User: The site on this phosphatidylethanolamine-binding protein from Sordariomycetes mixes greasy side chains with acidic ones and stretches of loop backbone. How does a nanobody match such a surface?

Target: MSQVTKSFEEHNIIPDVLPAGTQVPHNLGIHWPKVNLRAPGDRLHRDEVQETPTITTDLKPKDADTQEYVLLMVDPDLTHYNDRTFGQVRHWLVPKVKLSSDGNVSINQAATISPYVGPAPLAAHLVVGESRPSRYTFLLLKHRTAGPPAVLDPDTLKAHYEGDAGQFGGEMQNVIDRMGFDTAVFMQKNGLEVVAGTFMFVEGNVKSTLANAGLLATGVAQKVAGQ

Starting nanobody: DVQLVESGGGLVQPGGSLRLSCAASGFGNRILAMGWFRQAPGKEREFIGGIIDILNARYYAVSVKGRFTISRDNSKNTLYLQMNSLRPEDTAVYYCAARAYDTPNPKKAKDYWGQGTLVTVSS

Reply: Each mutation can be judged against the parent sequence, meaning the best design so far. All structures and binding effects here are computed, not measured. Numbering runs sequentially along each chain rather than following an antibody scheme.

User: Compared with the starting sequence, does K107Y improve binding?

Reply: Yes, predicted binding improves, and this becomes the parent sequence. In CDR3, Lys107 only grazes target His160, whereas Tyr107 rests against target Asp182. The ring may offer more packing surface, although the pose also shifts and binder Arg99 leaves target Tyr161.

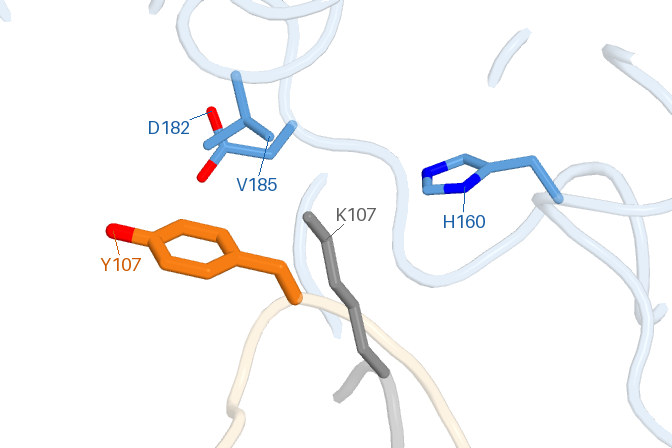
K107Y, with the old side chain gray, the new one orange, and target His160, Asp182 and Val185 blue. Throughout, dashed lines are the polar contacts of just the one model drawn; the description keeps to bonds found in a majority of the models.

User: Is R99Y+Y107K a downgrade from the parent sequence?

Reply: Yes, a large predicted downgrade, with no reliable placement on the target. In the parent, Arg99 in CDR3 lies against target Phe168 and Ile176. Since Y107K merely restores the starting lysine, the likely trouble is a rigid ring fitting poorly at 99.

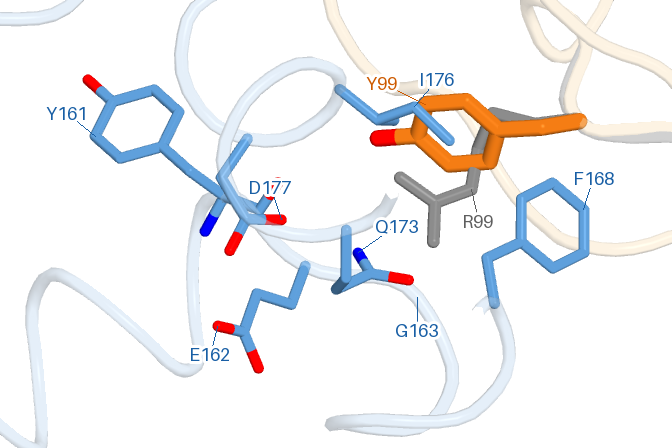
R99Y overlaid on the parent's pose, near target Tyr161, Phe168 and Ile176.

User: Does R99V make the binder less effective?

Reply: No, it is predicted to be about equally effective, and the parent stays. Val99 keeps target Phe168 but loses Ile176. Binder Ala109 gains packing with target Tyr161 and backbone hydrogen bonds to His160 and Glu162, which may compensate.

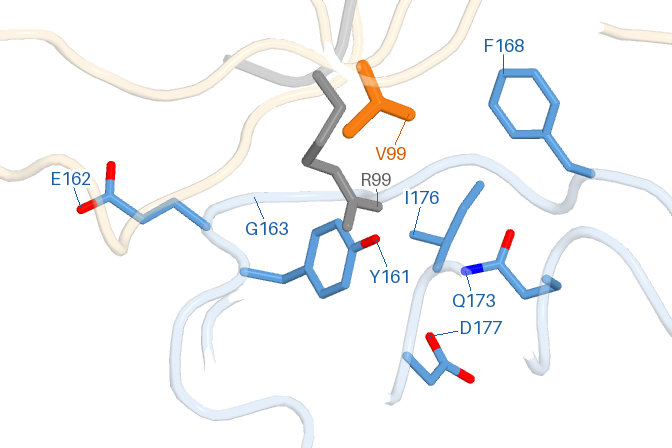
R99V beside target Tyr161, Phe168 and Ile176.

User: If the binder carries D111I, does binding get stronger?

Reply: No, it is expected to weaken. Asp111 in CDR3 has no steady target contact, while Ile111 reaches target Phe168, so the contacts do not explain the loss.

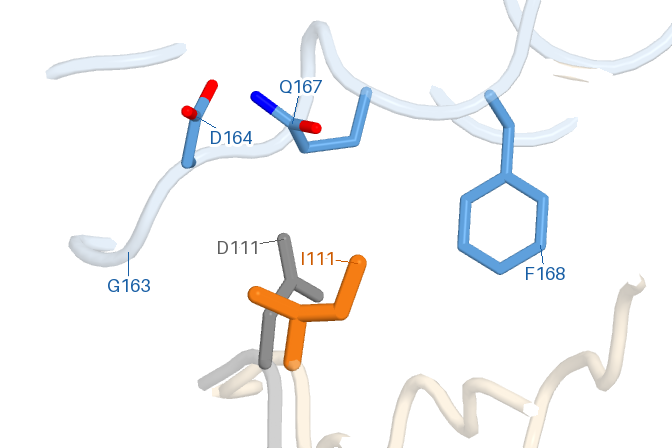
D111I beside target Asp164, Gln167 and Phe168.

User: Does R30K+I52R+R99Y improve on the parent sequence?

Reply: No, predicted binding declines sharply, and no dependable pose emerges. Arg30 in CDR1 only brushes the target, but Ile52 in CDR2 sits among target Met172, Val175, Ile176 and Met179. A charge probably suits that greasy patch poorly, though the already suspect Tyr99 prevents assigning blame.

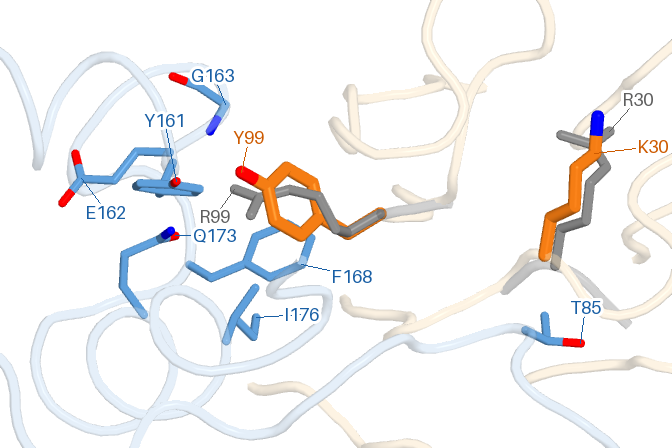
R99Y and R30K overlaid on the parent's pose, with target Thr85, Phe168 and Ile176.

User: Should N29Q+G50M+Y107F count as a downgrade?

Reply: Yes, a severe one in the prediction, leaving the binding geometry uncertain. In the parent, Asn29 in CDR1 skims target Thr85 and Phe86, Gly50 in CDR2 skims target Met172, and Tyr107 meets target Asp182. Methionine may crowd position 50, but no mutation is isolated.

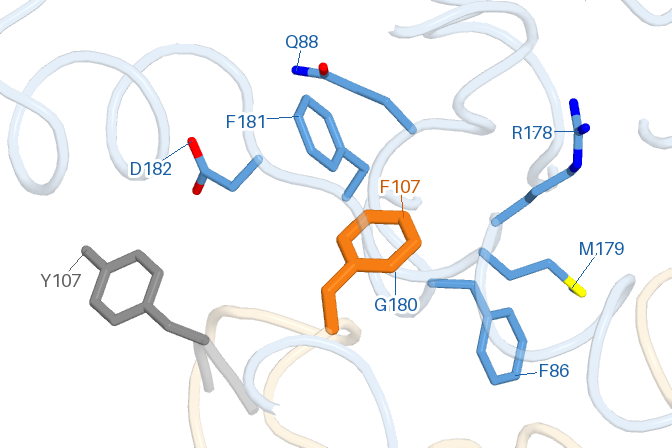
Y107F overlaid on the parent's pose, near target Phe86, Gly180 and Asp182.

User: Does R99T+Y101Q+Y107M leave the binder less effective?

Reply: Yes, far less effective as modelled, with no convincing docked arrangement. All the replaced CDR3 residues touch the target, including Tyr101, which lies against target Phe86 and Gly180 and hydrogen-bonds to their backbone. Removing both aromatic rings may cost too much packing.

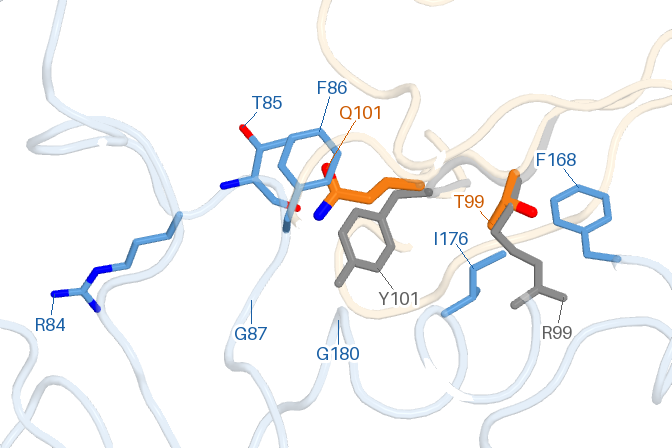
R99T and Y101Q overlaid on the parent's pose, with target Phe86, Phe168, Ile176 and Gly180.

User: Would R99V+Y101F+P104D strengthen binding?

Reply: Yes, predicted binding strengthens, and all three mutations carry forward. Val99 covers target Phe168 and Ile176, like the arginine. Phe101 gives up tyrosine's hydrogen bonds but keeps target Phe86 and Gly180 and adds His160, suggesting that the ring matters more than the hydroxyl. Position 104, also in CDR3, has no steady contact either way. R99V alone is neutral, so the gain probably involves the others.

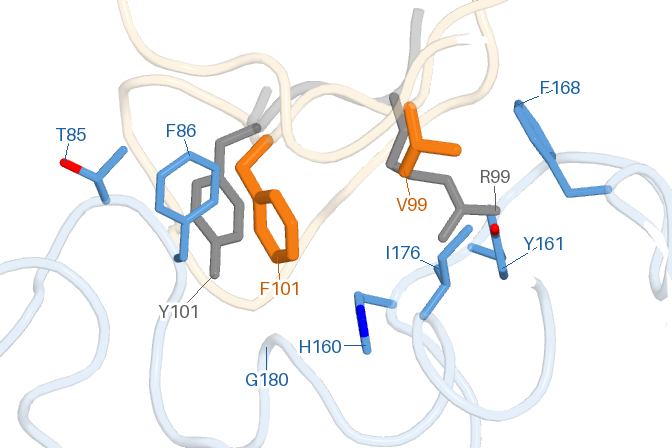
Y101F and R99V with target Phe86, His160, Phe168 and Ile176.

User: Against this new parent sequence, does N29D improve binding?

Reply: No, computed binding falls steeply. Asn29 grazes target Thr85 and Phe86, while Asp29 grazes target Gly219 in a shifted pose. Binder Leu32, Phe37 and Phe47 lose target Ile176, Gln167 and Phe168, respectively. The added charge may favor another orientation, but such faint local contacts do not show why.

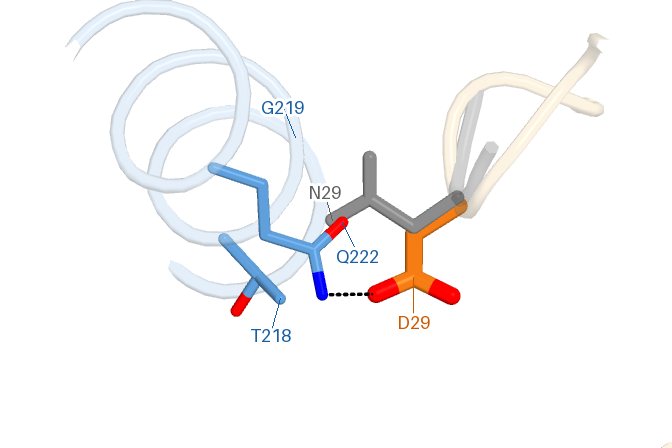
N29D, with the parent overlaid on the new pose, near target Thr218, Gly219 and Gln222.

User: Is I54P+A109K a downgrade?

Reply: No, a predicted upgrade, and it becomes the parent sequence. In CDR2, Pro54 keeps target Leu78, trading Thr79 and a backbone hydrogen bond with Ala123 for Phe86 and Met179, plausible partners for its nonpolar ring. In CDR3, Ala109 touches target His160, whereas Lys109 pairs its backbone with target Glu162 and Ala165, lies along Ile176 and hydrogen-bonds to the Met179 backbone. Lysine's long stem and polar tip seem suited to that span. The pose shifts, and neither mutation can take sole credit.

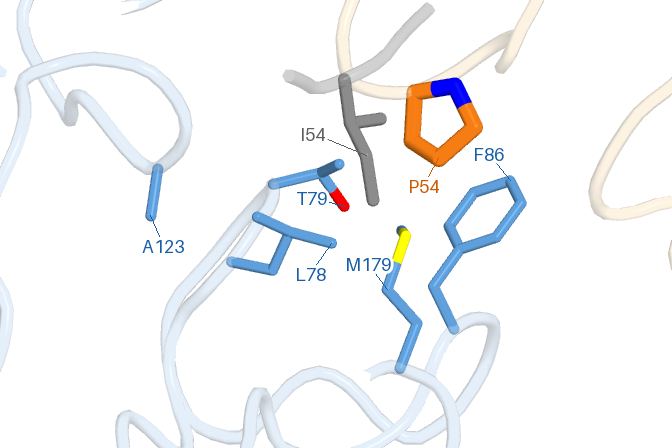
I54P among target Leu78, Thr79, Phe86, Ala123 and Met179.

User: Does A33F+Y59M render the binder less effective?

Reply: Yes, much less effective in the prediction. In CDR1, Phe33 adds target Phe168 and Met172 to alanine's contact with Ile176. In CDR2, Met59 keeps target Met172 and adds Ala221. However, the pose moves, and binder Ile52 and Leu55 lose target Ile176 and Met179, respectively. Extra bulk may displace existing packing.

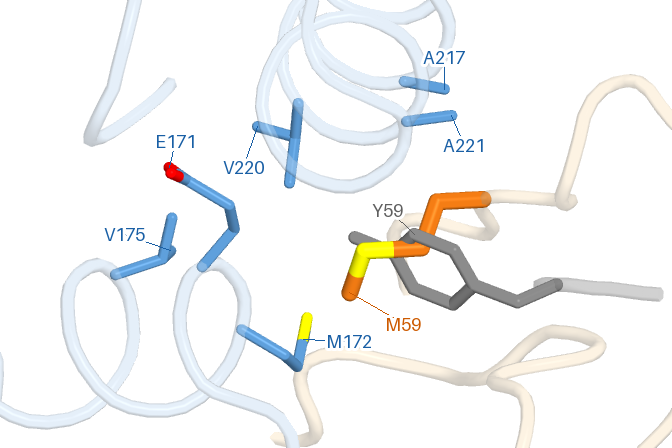
Y59M near target Glu171, Met172 and Ala221.

User: With D111T, would binding get stronger?

Reply: No, it is predicted to weaken. In this parent, Asp111 nestles against target Ala165 and Gln167 and hydrogen-bonds to the backbone of Gly166 and Gln167. Thr111 only meets target Asp164, in a shifted pose. A carboxylate is probably the better partner for that loop's backbone amides.

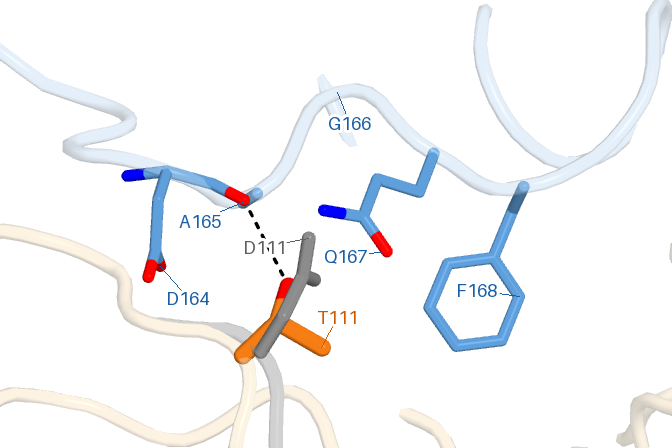
D111T beside the target loop from Asp164 to Phe168.

User: Does I52D+K108Y bind better than the parent sequence?

Reply: No, modelled binding declines greatly. Asp52 scarcely reaches target Met172 and Val175, giving up isoleucine's broad hydrophobic contact. In CDR3, Tyr108 meets target Ala159 and His160 instead of lysine's partners, Tyr161 and Glu162. Charge at 52 is again a plausible cause, though not isolated.

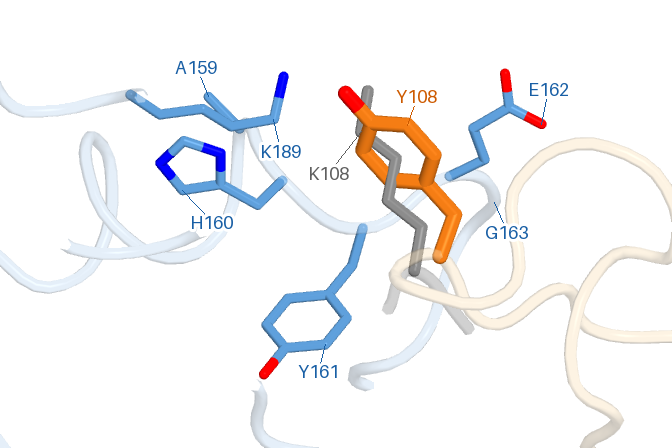
K108Y near target Ala159, His160, Tyr161 and Glu162.

User: Is A97I+K108N+D111N a step down?

Reply: Yes, a predicted downgrade. Within CDR3, Ile97 touches target Phe168 just as alanine does, Asn108 loses steady contact, and Asn111 hydrogen-bonds to the backbone of target Asp164 instead of Gly166 and Gln167. Together they may loosen the hold on this loop.

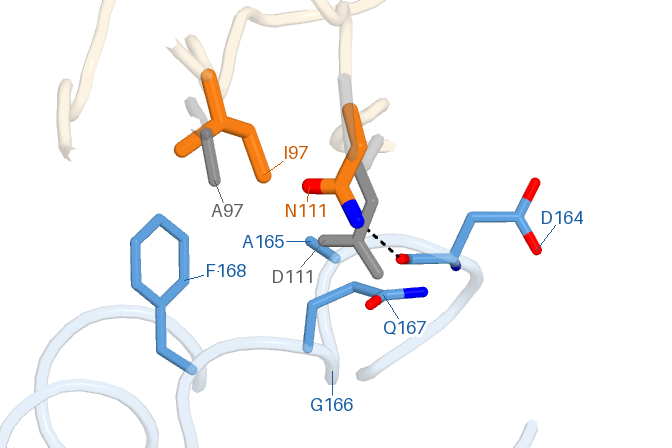
D111N and A97I with target Asp164, Ala165, Gln167 and Phe168.

User: Does Y59L make the binder less effective?

Reply: Yes, it is computed to be less effective. Both side chains contact target Met172, but binder Ile52, Leu55 and Ala98 lose their respective contacts with target Ile176, Met179 and Gln167. Tyrosine may help seat the surrounding interface.

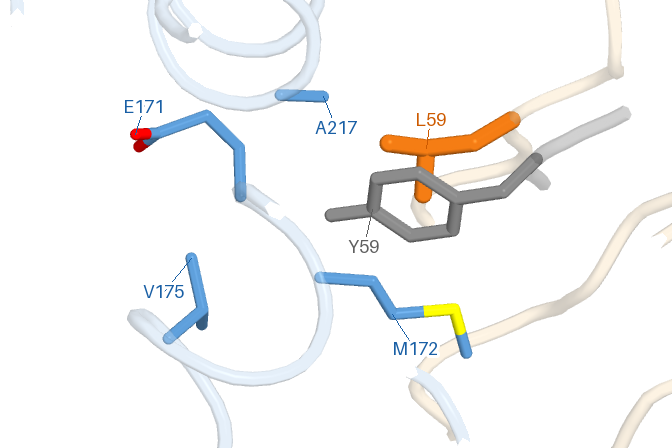
Y59L beside target Glu171, Met172 and Val175.

User: If the binder carries F101R+K108S, does binding strengthen?

Reply: No, it is expected to weaken substantially. Arg101 exchanges the ring's packing against target Phe86 and Gly180 for a hydrogen bond to the backbone of target Arg84. Ser108 lets go of target Tyr161 and Glu162. The new bond apparently cannot repay the combined losses.

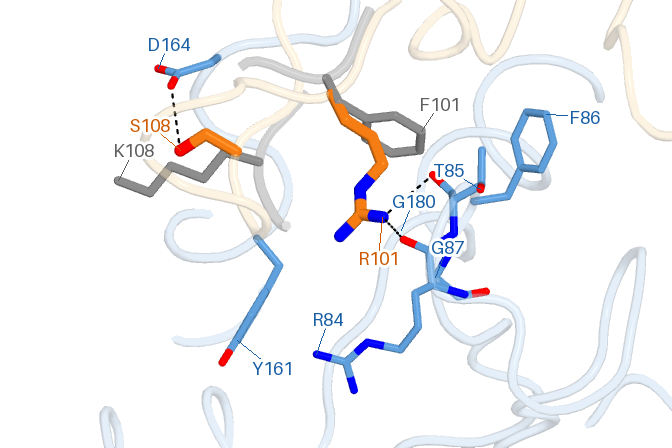
F101R and K108S with target Arg84, Phe86, Tyr161 and Gly180.

User: Compared with the parent sequence, does Y107L improve binding?

Reply: No, predicted binding declines. Tyr107 here lies against target Tyr161 and Val185, while Leu107 keeps Val185 but swaps Tyr161 for Asp182. Binder Lys109 also loses its packing with target Ile176. Contact between the aromatic rings may be what leucine cannot replace.

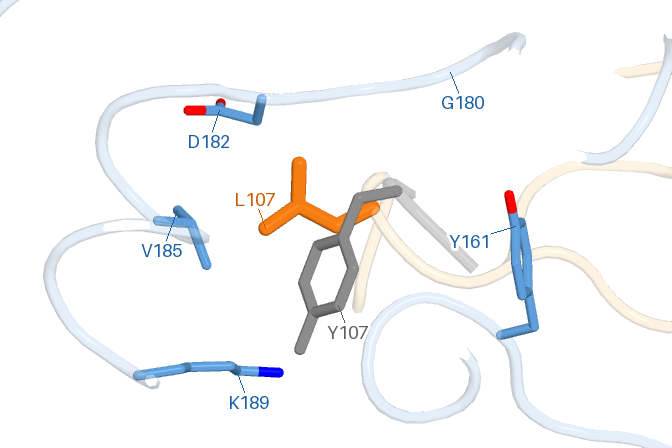
Y107L among target Tyr161, Asp182 and Val185.

User: Which design is best overall?

Reply: The variant carrying I54P+R99V+Y101F+P104D+K107Y+A109K, which has a confidently modelled interface and is predicted to bind far better than the start.

Its sequence: DVQLVESGGGLVQPGGSLRLSCAASGFGNRILAMGWFRQAPGKEREFIGGIIDPLNARYYAVSVKGRFTISRDNSKNTLYLQMNSLRPEDTAVYYCAAVAFDTDNPYKKKDYWGQGTLVTVSS

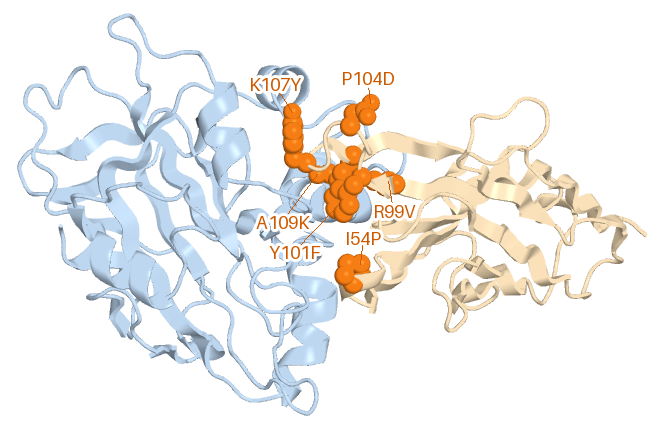
The final complex, with the target pale blue, the binder pale orange and the mutated side chains as orange spheres.

User: What does this target want from a binder?

Reply: The predictions favor nonpolar cover for target Phe168, Met172, Val175, Ile176 and Met179. The binder supplies it through aliphatic Leu32, Ala33, Ile52, Leu55 and Val99, aromatic Tyr59, and framework Phe37 and Phe47. Compact Pro54 and aromatic Phe101 meet target Phe86, while Tyr107 sets a ring against target Tyr161.

Along the target loop from Glu162 to Gln167, they favor hydrogen bonds from the binder's Ala98 and Lys109 backbones, the Asp111 carboxylate and Trp113, with the long Lys108 side chain packed alongside.

They disfavor aspartate at binder position 29, tyrosine at 99, leucine at 59 or 107, and replacing Asp111. Charge at 52, bulk at 33 or 50, and losing the ring at 101 also look risky, although that evidence comes only from combined mutations.